# An antibody against 4'-demethylrebeccamycin synthase

The surface this antibody covers consists of helical segments and an adjoining loop of 4'-demethylrebeccamycin synthase from Mycobacteriales. It mixes hydrophobic side chains with polar and charged ones. All structures and binding outcomes here come from computer prediction, not measurement.

Target sequence: MTAILLCATPLAGHVGPLTTLGADLRRHGYEVHLLTGSRFATSVDAAGLHHHSLSGAADFDERDPSTFVPHADRYTGLALSRYQVEQTFVRPIPDQAAAVERLVGDHHVDAVLTDGTFAGALPLLSVPAHRRPPVLGVGVMPLVLVYDRSMTTAVCIGGNDVSWVEPAALA

Starting antibody Fv: VH: QVQLQQSGTELMRPGASVKISCKAFGYTFTGYDMNWMKQRPGQGLDWIGYIYPGKGVITNNRKFKGKATLTVDRSSSTAYMELSSLTSEDSAVYYCARLGLFLTGLNYWGQGTLVTVSA VL: DIVLTQSPTYLAVSLGQRATISCRASESVYKQLYNYLHWYQQKPGQPPKLLIYRASNLQSGIPARFSGSGSRTDFTLTINPVETDDVATYYCQQIVTERYTFGSGTKLEIK

Folding the sequences together gives this model.
Amino acid sequence: MTAILLCATPLAGHVGPLTTLGADLRRHGYEVHLLTGSRFATSVDAAGLHHHSLSGAADFDERDPSTFVPHADRYTGLALSRYQVEQTFVRPIPDQAAAVERLVGDHHVDAVLTDGTFAGALPLLSVPAHRRPPVLGVGVMPLVLVYDRSMTTAVCIGGNDVSWVEPAALA
Amino acid sequence: QVQLQQSGTELMRPGASVKISCKAFGYTFTGYDMNWMKQRPGQGLDWIGYIYPGKGVITNNRKFKGKATLTVDRSSSTAYMELSSLTSEDSAVYYCARLGLFLTGLNYWGQGTLVTVSA
Amino acid sequence: DIVLTQSPTYLAVSLGQRATISCRASESVYKQLYNYLHWYQQKPGQPPKLLIYRASNLQSGIPARFSGSGSRTDFTLTINPVETDDVATYYCQQIVTERYTFGSGTKLEIK
Repeated sequence: MTAILLCATPLAGHVGPLTTLGADLRRHGYEVHLLTGSRFATSVDAAGLHHHSLSGAADFDERDPSTFVPHADRYTGLALSRYQVEQTFVRPIPDQAAAVERLVGDHHVDAVLTDGTFAGALPLLSVPAHRRPPVLGVGVMPLVLVYDRSMTTAVCIGGNDVSWVEPAALA
Repeated sequence: QVQLQQSGTELMRPGASVKISCKAFGYTFTGYDMNWMKQRPGQGLDWIGYIYPGKGVITNNRKFKGKATLTVDRSSSTAYMELSSLTSEDSAVYYCARLGLFLTGLNYWGQGTLVTVSA
Repeated sequence: DIVLTQSPTYLAVSLGQRATISCRASESVYKQLYNYLHWYQQKPGQPPKLLIYRASNLQSGIPARFSGSGSRTDFTLTINPVETDDVATYYCQQIVTERYTFGSGTKLEIK
């Protein structure tokens, strides 16, 4: 059975669309794993997917700022924006990368589909293509195309639709 | 436990060829690159190349193109390196080593095979 | 090829003190969030042993007195405190490209 690893930053606007994509892949006979925050375990399991929790700085809850931006009150203006981006999308990267490496090794993953803000899958691209699964970026907003030169397929998600676009068609 | 066992010392004459073996134990042989290194007495390490047994992909250091040939036997979990047209410059210790997943370094090494080329 | 220049070539350190070994790369070894520079220890008559992978990660089974730091082109291996078992030659290695290279080595001795 072909195993797919989906990776989502633990934000509802990212997990929702990837859960929908995962459910569609499952209906087509794929074994689907979804790596995201622990608070999404129930909804991911209900969709018939194998939930895997992020850990450390990567496992934050967007509904509770103390889980990822505890010092936001120390900043204003551009400094606040920088702090929020750093804590939300940069600080989690080491924990994201460790989880991806573990899951790809443990589950004989045939492809990795990652949301565009989940940068922890990027280290896989340093591995020569013959000894890693393909890594595909998934846009979670309309008009967002994700391209990775080492991928054979780009995936575009617009609204509730799932579309498959070959990388050559995007050139 | 992961282990790499290399074949024994080779005493060779100039112009001959020698084939060194590296037998892998304790892991899935086809899942990792097998690397080969050369070390002359009292000198540093030169990377010769690697072979990925799962797909037979080979990458050689161009310094060793035509000198070293890398092969595998998947059924015996053994990697081979053949050195051709031996000269005194080929006298060295040769190591095999497994590259860790996700480029995490050469984490297991064979004990080394001494090749001596004398007139 | 990426040339790795180690300094010093020879290092003598008193027991219990800190040893610092430098590795400078001719080109950046950074790729996709990591620096692909590794450190090895080699004792006479033995194969090299991996100490530090991807610049700063301690390999399993290696004592915590070994550490690595640096990024892109400048890297440091630190041994603190130095023990008698640390007498060896130390090599850095890059694998950021498909043409792997090693540093020339640093021989550590106890004063």

Heavy- and light-chain residues carry the prefixes H: and L:, and target residues carry none. Numbering is sequential along each chain. Each step makes swaps in the template, the best design so far.

## Step 1

H:F102 in CDR-H3 rests against E101, V104 and L124, and L:Y36 in CDR-L1 against S126. Is H:F102I + L:Y36L predicted to bind worse?

Yes, far worse. The model cannot place the antibody reliably. Smaller aliphatic side chains may fail to fill the space of the rings.

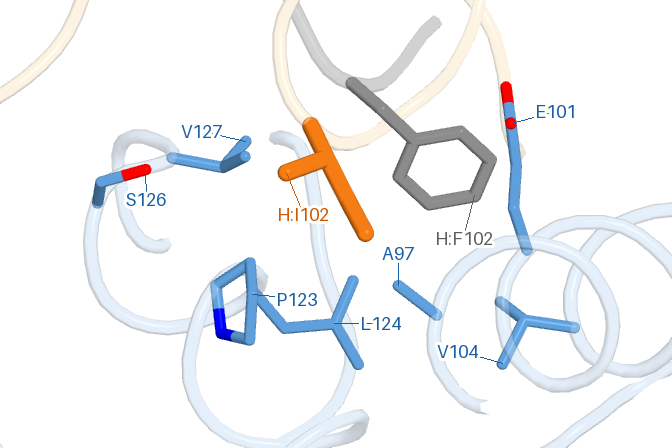
H:F102I near E101, V104 and L124, with the old side chain gray, the new one orange and target residues blue. Here and below, any dashes link polar atoms that lie close in one sampled model; a bond that most other predictions lack is treated as absent in the text.

## Step 2

L:Y34 in CDR-L1 touches P123, and L:Y100 in CDR-L3 hydrogen-bonds to R131. Is L:Y34R + L:Y100H a stronger or weaker predicted binder than the template?

A much weaker one, with no dependable pose. Arginine may cover proline poorly, or histidine may fall short of R131.

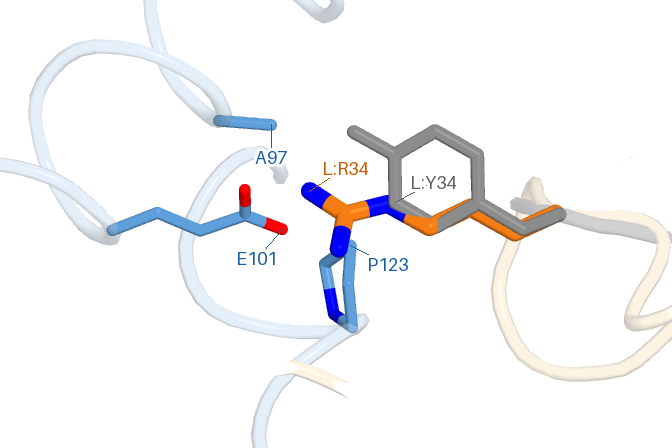
L:Y34R, laid onto the template's pose, near A97, E101 and P123.

## Step 3

H:Y50 in CDR-H2 lies against H130, and L:K31 in CDR-L1 against S126. Is H:Y50L + L:K31L a predicted improvement or a regression?

A large regression, leaving the binding position uncertain. Leucine offers neither a ring for the histidine nor a polar group for the serine, and either could matter.

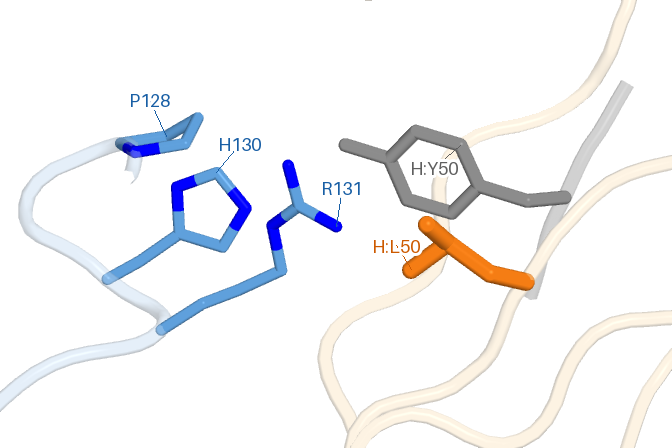
H:Y50L near P128, H130 and R131.

## Step 4

L:L33 in CDR-L1 contacts I93 and P123, while L:Y36 meets S126. Does L:L33Y + L:Y36I make the modelled association less stable?

Yes, much less, and no convincing complex emerges. Tyrosine may crowd the hydrophobic patch, or isoleucine may not reach S126.

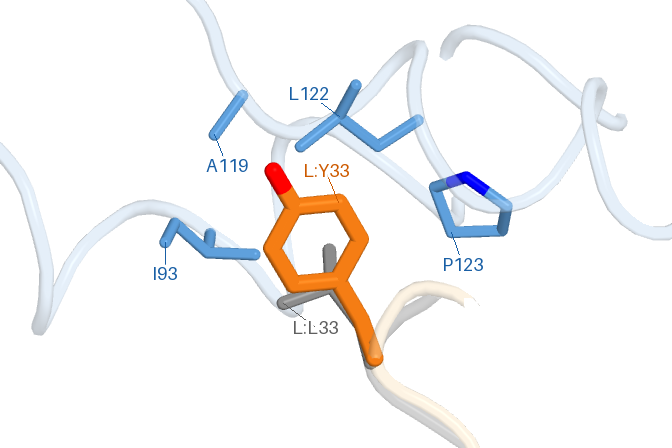
L:L33Y, laid onto the template's pose, near I93, L122 and P123.

## Step 5

H:D33 in CDR-H1 forms a salt bridge with R131, and H:L103 in CDR-H3 touches S126 and V127. Is H:D33G + H:L103I expected to bind worse?

Yes, by a wide margin, with no trustworthy pose. Losing the charge that pairs with R131 is a plausible cause, though isoleucine's branching could also fit badly.

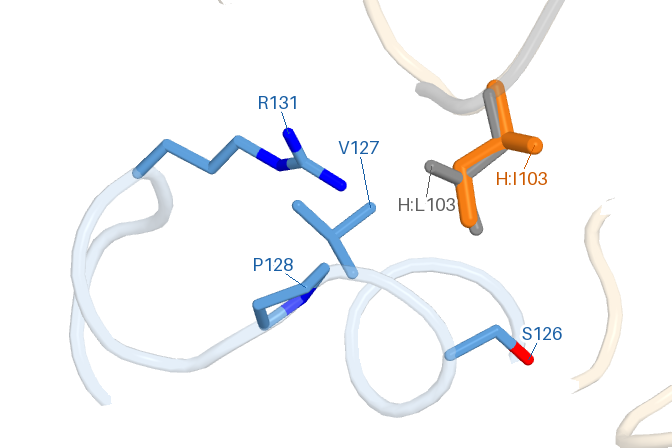
H:L103I, laid onto the template's pose, near S126, V127 and P128.

## Step 6

L:L33 covers I93 and P123, and L:R54 in CDR-L2 forms a salt bridge with E101. Which better describes L:L33A + L:R54K in the prediction, stronger or weaker?

Neither; it is about equivalent, and the template stays. Lysine keeps the salt bridge, while alanine makes no lasting contact. The pose shifts: H:L101 gains V104, R131 and R132, perhaps offsetting the packing that H:D33, H:Y50 and H:V57 lose on the target loop.

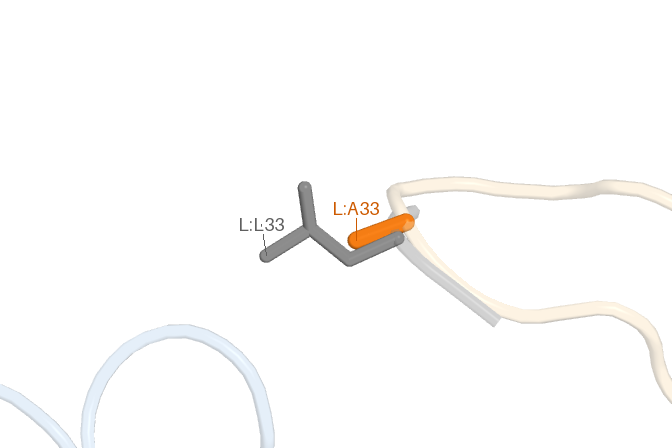
L:L33A, with the old binder laid onto the new pose and no target residue close enough to draw.

## Step 7

H:Y52 in CDR-H2 lies against H130 and R131, and H:L103 against S126 and V127. Does the model make H:Y52F + H:L103M an improvement or a regression?

An improvement, and it becomes the template. Phenylalanine keeps the same partners, suggesting the hydroxyl is dispensable. Methionine touches V127 and may settle there more easily, but the contacts do not clearly explain the gain.

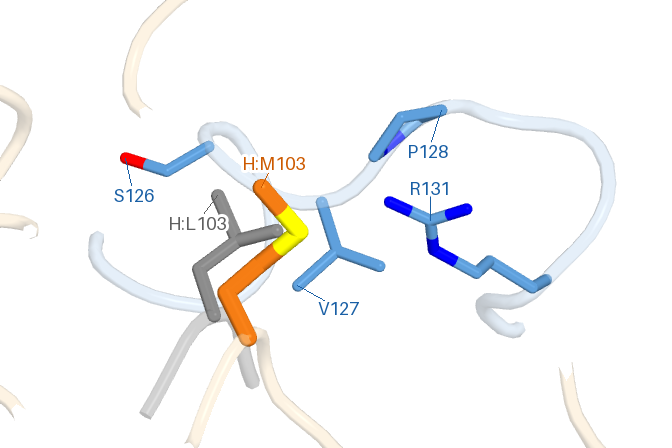
H:L103M near S126, V127 and P128.

## Step 8

H:Y50 touches H130, and L:Y100 hydrogen-bonds to R131. Is H:Y50F + L:Y100E predicted to destabilize the complex?

Yes, it is less stable. Phenylalanine still meets H130, and glutamate forms a salt bridge with R131. H:L99 and H:M103 gain R131 and H:F102 gains P133, but H:D33 and H:F52 lose their packing against R131, and H:V57 leaves H130. The rearrangement may cost more than the new charge pair earns.

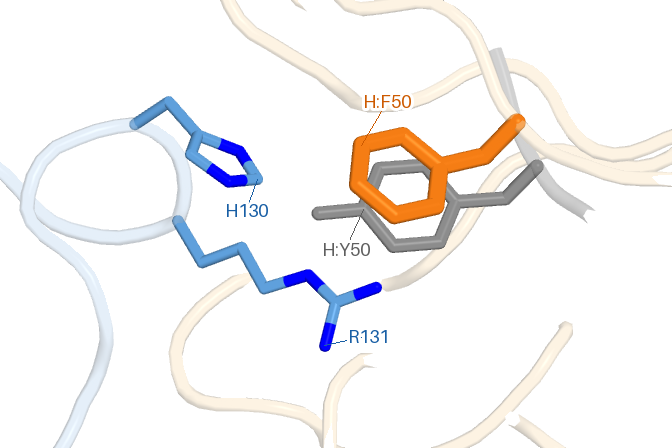
H:Y50F near H130 and R131.

## Step 9

In CDR-L1, L:V29 has no regular target contact, and L:Q32 touches S126. Is L:V29L + L:Q32H going to bind worse in the model?

No, better, and both swaps carry forward. Histidine contacts L122, L125 and S126, and L:Y36 gains a hydrogen bond to S126. The ring plausibly covers the helix more fully, while L:L29, still off the target, could help shape the loop.

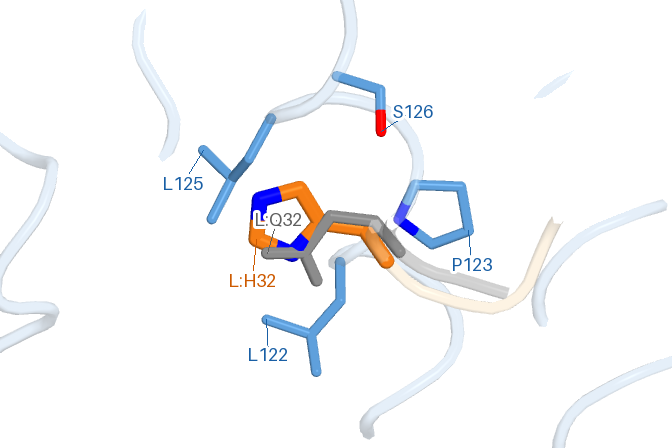
L:Q32H near L122, L125 and S126.

## Step 10

H:Y50 contacts H130, and L:Y36 both touches and hydrogen-bonds to S126. Is H:Y50F + L:Y36F expected to be a stronger binder or a weaker one?

A far weaker one, which the model cannot position with confidence. Since H:Y50F retains a pose in step 8, suspicion falls on the lost L:Y36 hydroxyl.

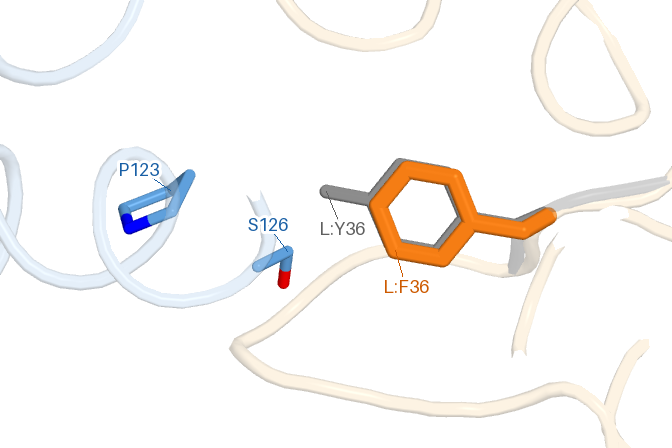
L:Y36F, laid onto the template's pose, near P123 and S126.

## Step 11

L:K31 touches S126 and makes a backbone hydrogen bond with it, while L:I95 in CDR-L3 has no persistent target contact. For predicted binding, is L:K31N + L:I95T an improvement or a regression?

An improvement, giving a new template. Asparagine keeps the backbone bond and adds another hydrogen bond to S126, so a short amide seems to suit this serine. L:T95 stays off the target but may contribute indirectly.

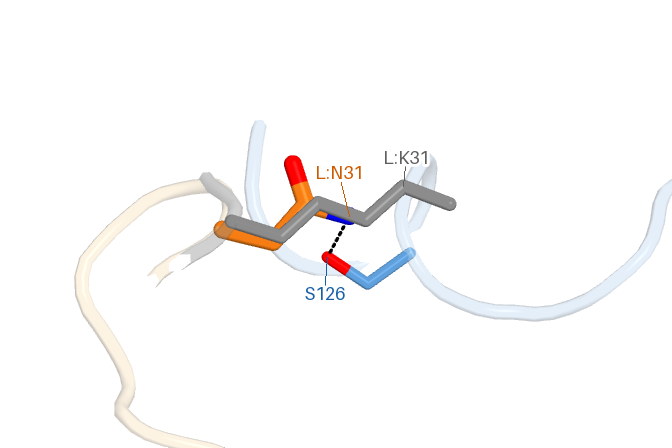
L:K31N beside S126.

## Step 12

H:F102 now sits against E101, V104, G105 and L124, and L:Y36 bonds to S126. Does H:F102H + L:Y36Q make the computed association less stable?

Yes, sharply, and the pose becomes unreliable. Histidine may be too small and polar for this largely nonpolar site, and glutamine may not reproduce tyrosine's reach.

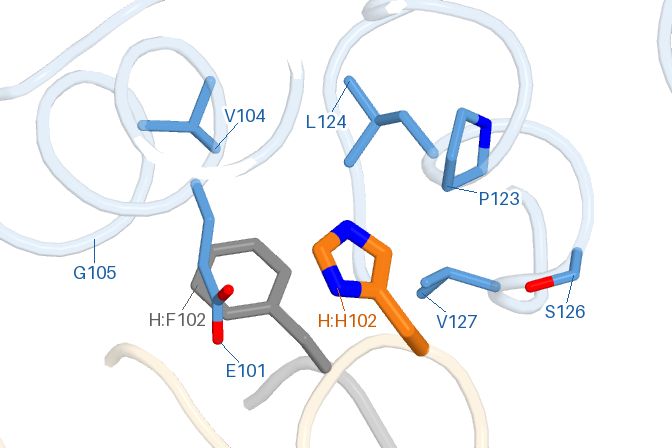
H:F102H near E101, V104, G105 and L124.

## Step 13

H:F102 occupies the same site, and H:M103 touches V127 and P128. Is H:F102E + H:M103L predicted to bind worse?

Yes, far worse, without a credible pose. Leucine merely restores a starting residue, so the likelier cause is glutamate, which would put negative charge near E101 and L124.

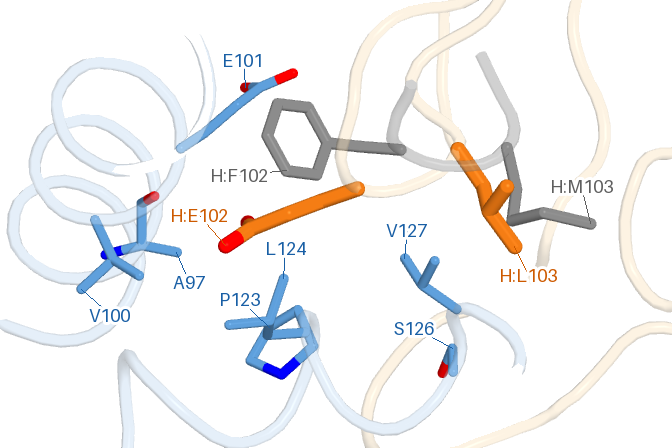
H:F102E + H:M103L near E101, L124 and V127.

## Step 14

H:V57 in CDR-H2 contacts H130, and L:Y34 contacts P123. Is H:V57S + L:Y34F modelled as stronger or weaker than the template?

Much weaker. Serine only grazes H130, while phenylalanine keeps P123 and adds A97. Thinner cover over H130 may be responsible, though the missing tyrosine hydroxyl could matter too.

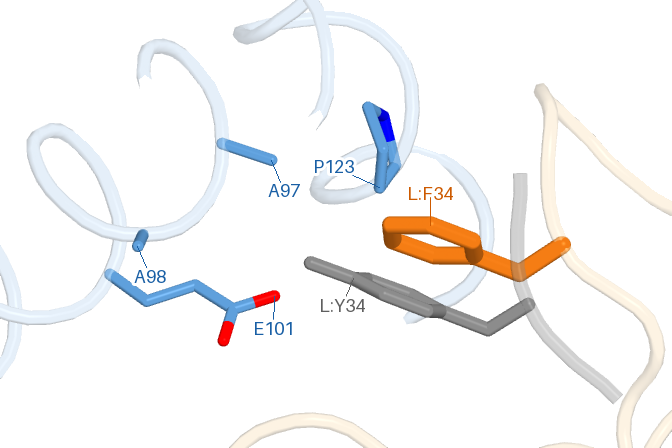
L:Y34F near A97, E101 and P123.

## Step 15

H:D33 hydrogen-bonds to H130 and pairs with R131, and H:L101 in CDR-H3 makes a backbone hydrogen bond with R131. Is H:D33L + H:L101K a predicted improvement or a regression?

A steep regression. Leucine touches R131 without the polar bonds, and lysine merely brushes G105, V127 and R131. Removing an acid and adding a base near arginine probably spoils the charge match.

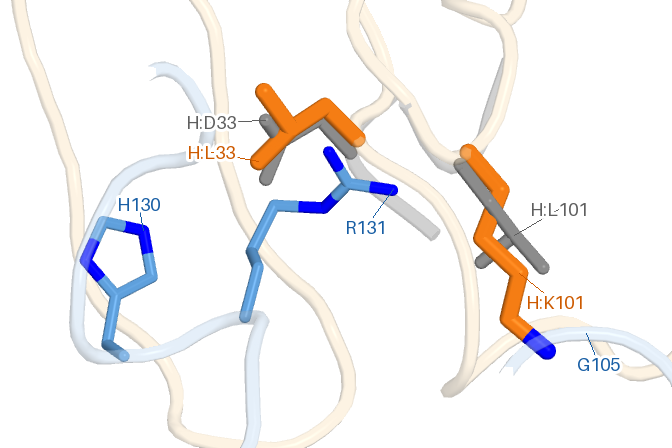
H:D33L + H:L101K near G105, H130 and R131.

## Step 16

H:V57 lies against H130, and H:F102 against E101, V104, G105 and L124. Is H:V57S + H:F102V expected to destabilize the association?

Yes, greatly, and the model finds no settled placement. H:V57S still allows a pose in step 14, which hints that valine is too small to replace the ring.

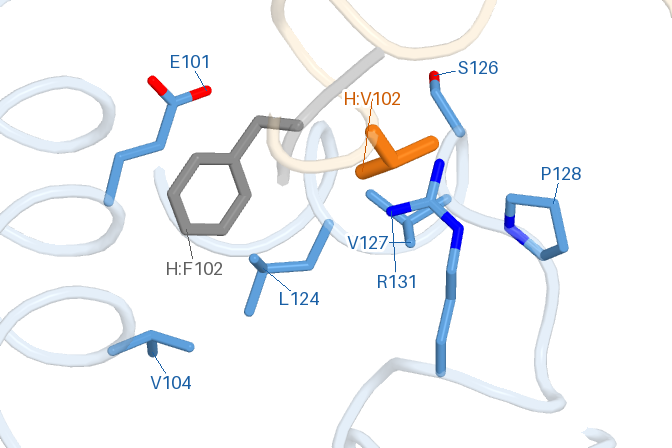
H:F102V, laid onto the template's pose, near E101, V104 and L124.

## Step 17

H:Y50 touches H130, and H:F52 touches H130 and R131. Is H:Y50H + H:F52E predicted to bind worse?

Yes, much worse. Histidine only skims R131, and glutamate contacts H130. L:H32 gains a hydrogen bond to S126, but H:D33 loses its bond to H130 and H:V57 its contact there. The larger rings probably hold this loop in place.

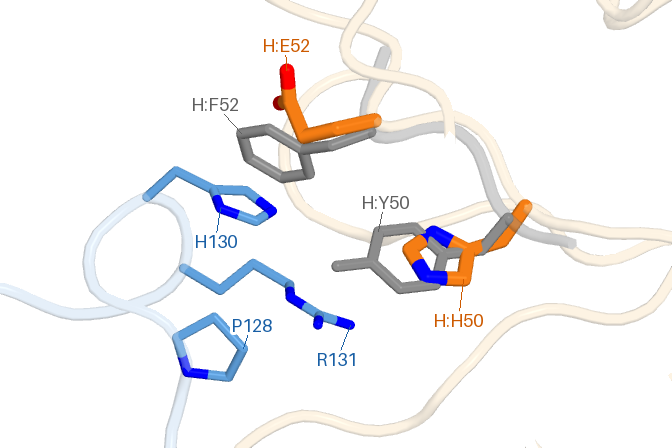
H:Y50H + H:F52E near P128, H130 and R131.

## What the target favors

The best design comes from step 11 and carries H:Y52F + H:L103M + L:V29L + L:K31N + L:Q32H + L:I95T. It is predicted to bind far better than the start, with a confidently modelled interface.

Final sequences: VH: QVQLQQSGTELMRPGASVKISCKAFGYTFTGYDMNWMKQRPGQGLDWIGYIFPGKGVITNNRKFKGKATLTVDRSSSTAYMELSSLTSEDSAVYYCARLGLFMTGLNYWGQGTLVTVSA VL: DIVLTQSPTYLAVSLGQRATISCRASESLYNHLYNYLHWYQQKPGQPPKLLIYRASNLQSGIPARFSGSGSRTDFTLTINPVETDDVATYYCQQTVTERYTFGSGTKLEIK

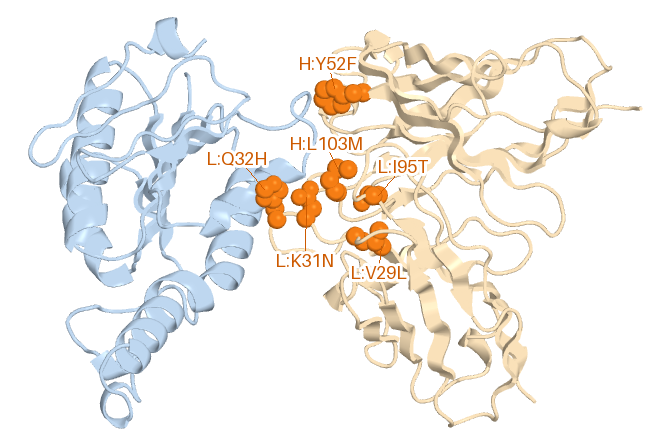
The final complex, with the target pale blue, the binder pale orange and changed side chains as orange spheres.

Because the swaps come in pairs, each position's role is an inference. Around H130 and R131, the predictions favor an acid at H:33, tyrosine at H:50, phenylalanine at H:52 and valine at H:57. On the helical surface, they favor phenylalanine at H:102 against V104 and L124, histidine at L:32 against L122 and L125, and tyrosine at L:34 against P123. S126 suits hydrogen-bonding partners, L:N31 and L:Y36, while V127 and P128 suit flexible, nonpolar H:M103. E101 pairs with a base at L:54, and L:L33 covers I93 but appears less essential.

The predictions argue against shrinking H:F102 or making it polar, replacing L:Y36, removing the H:D33 charge or thinning the cover over H130. Even a new salt bridge may not pay if existing packing is disturbed.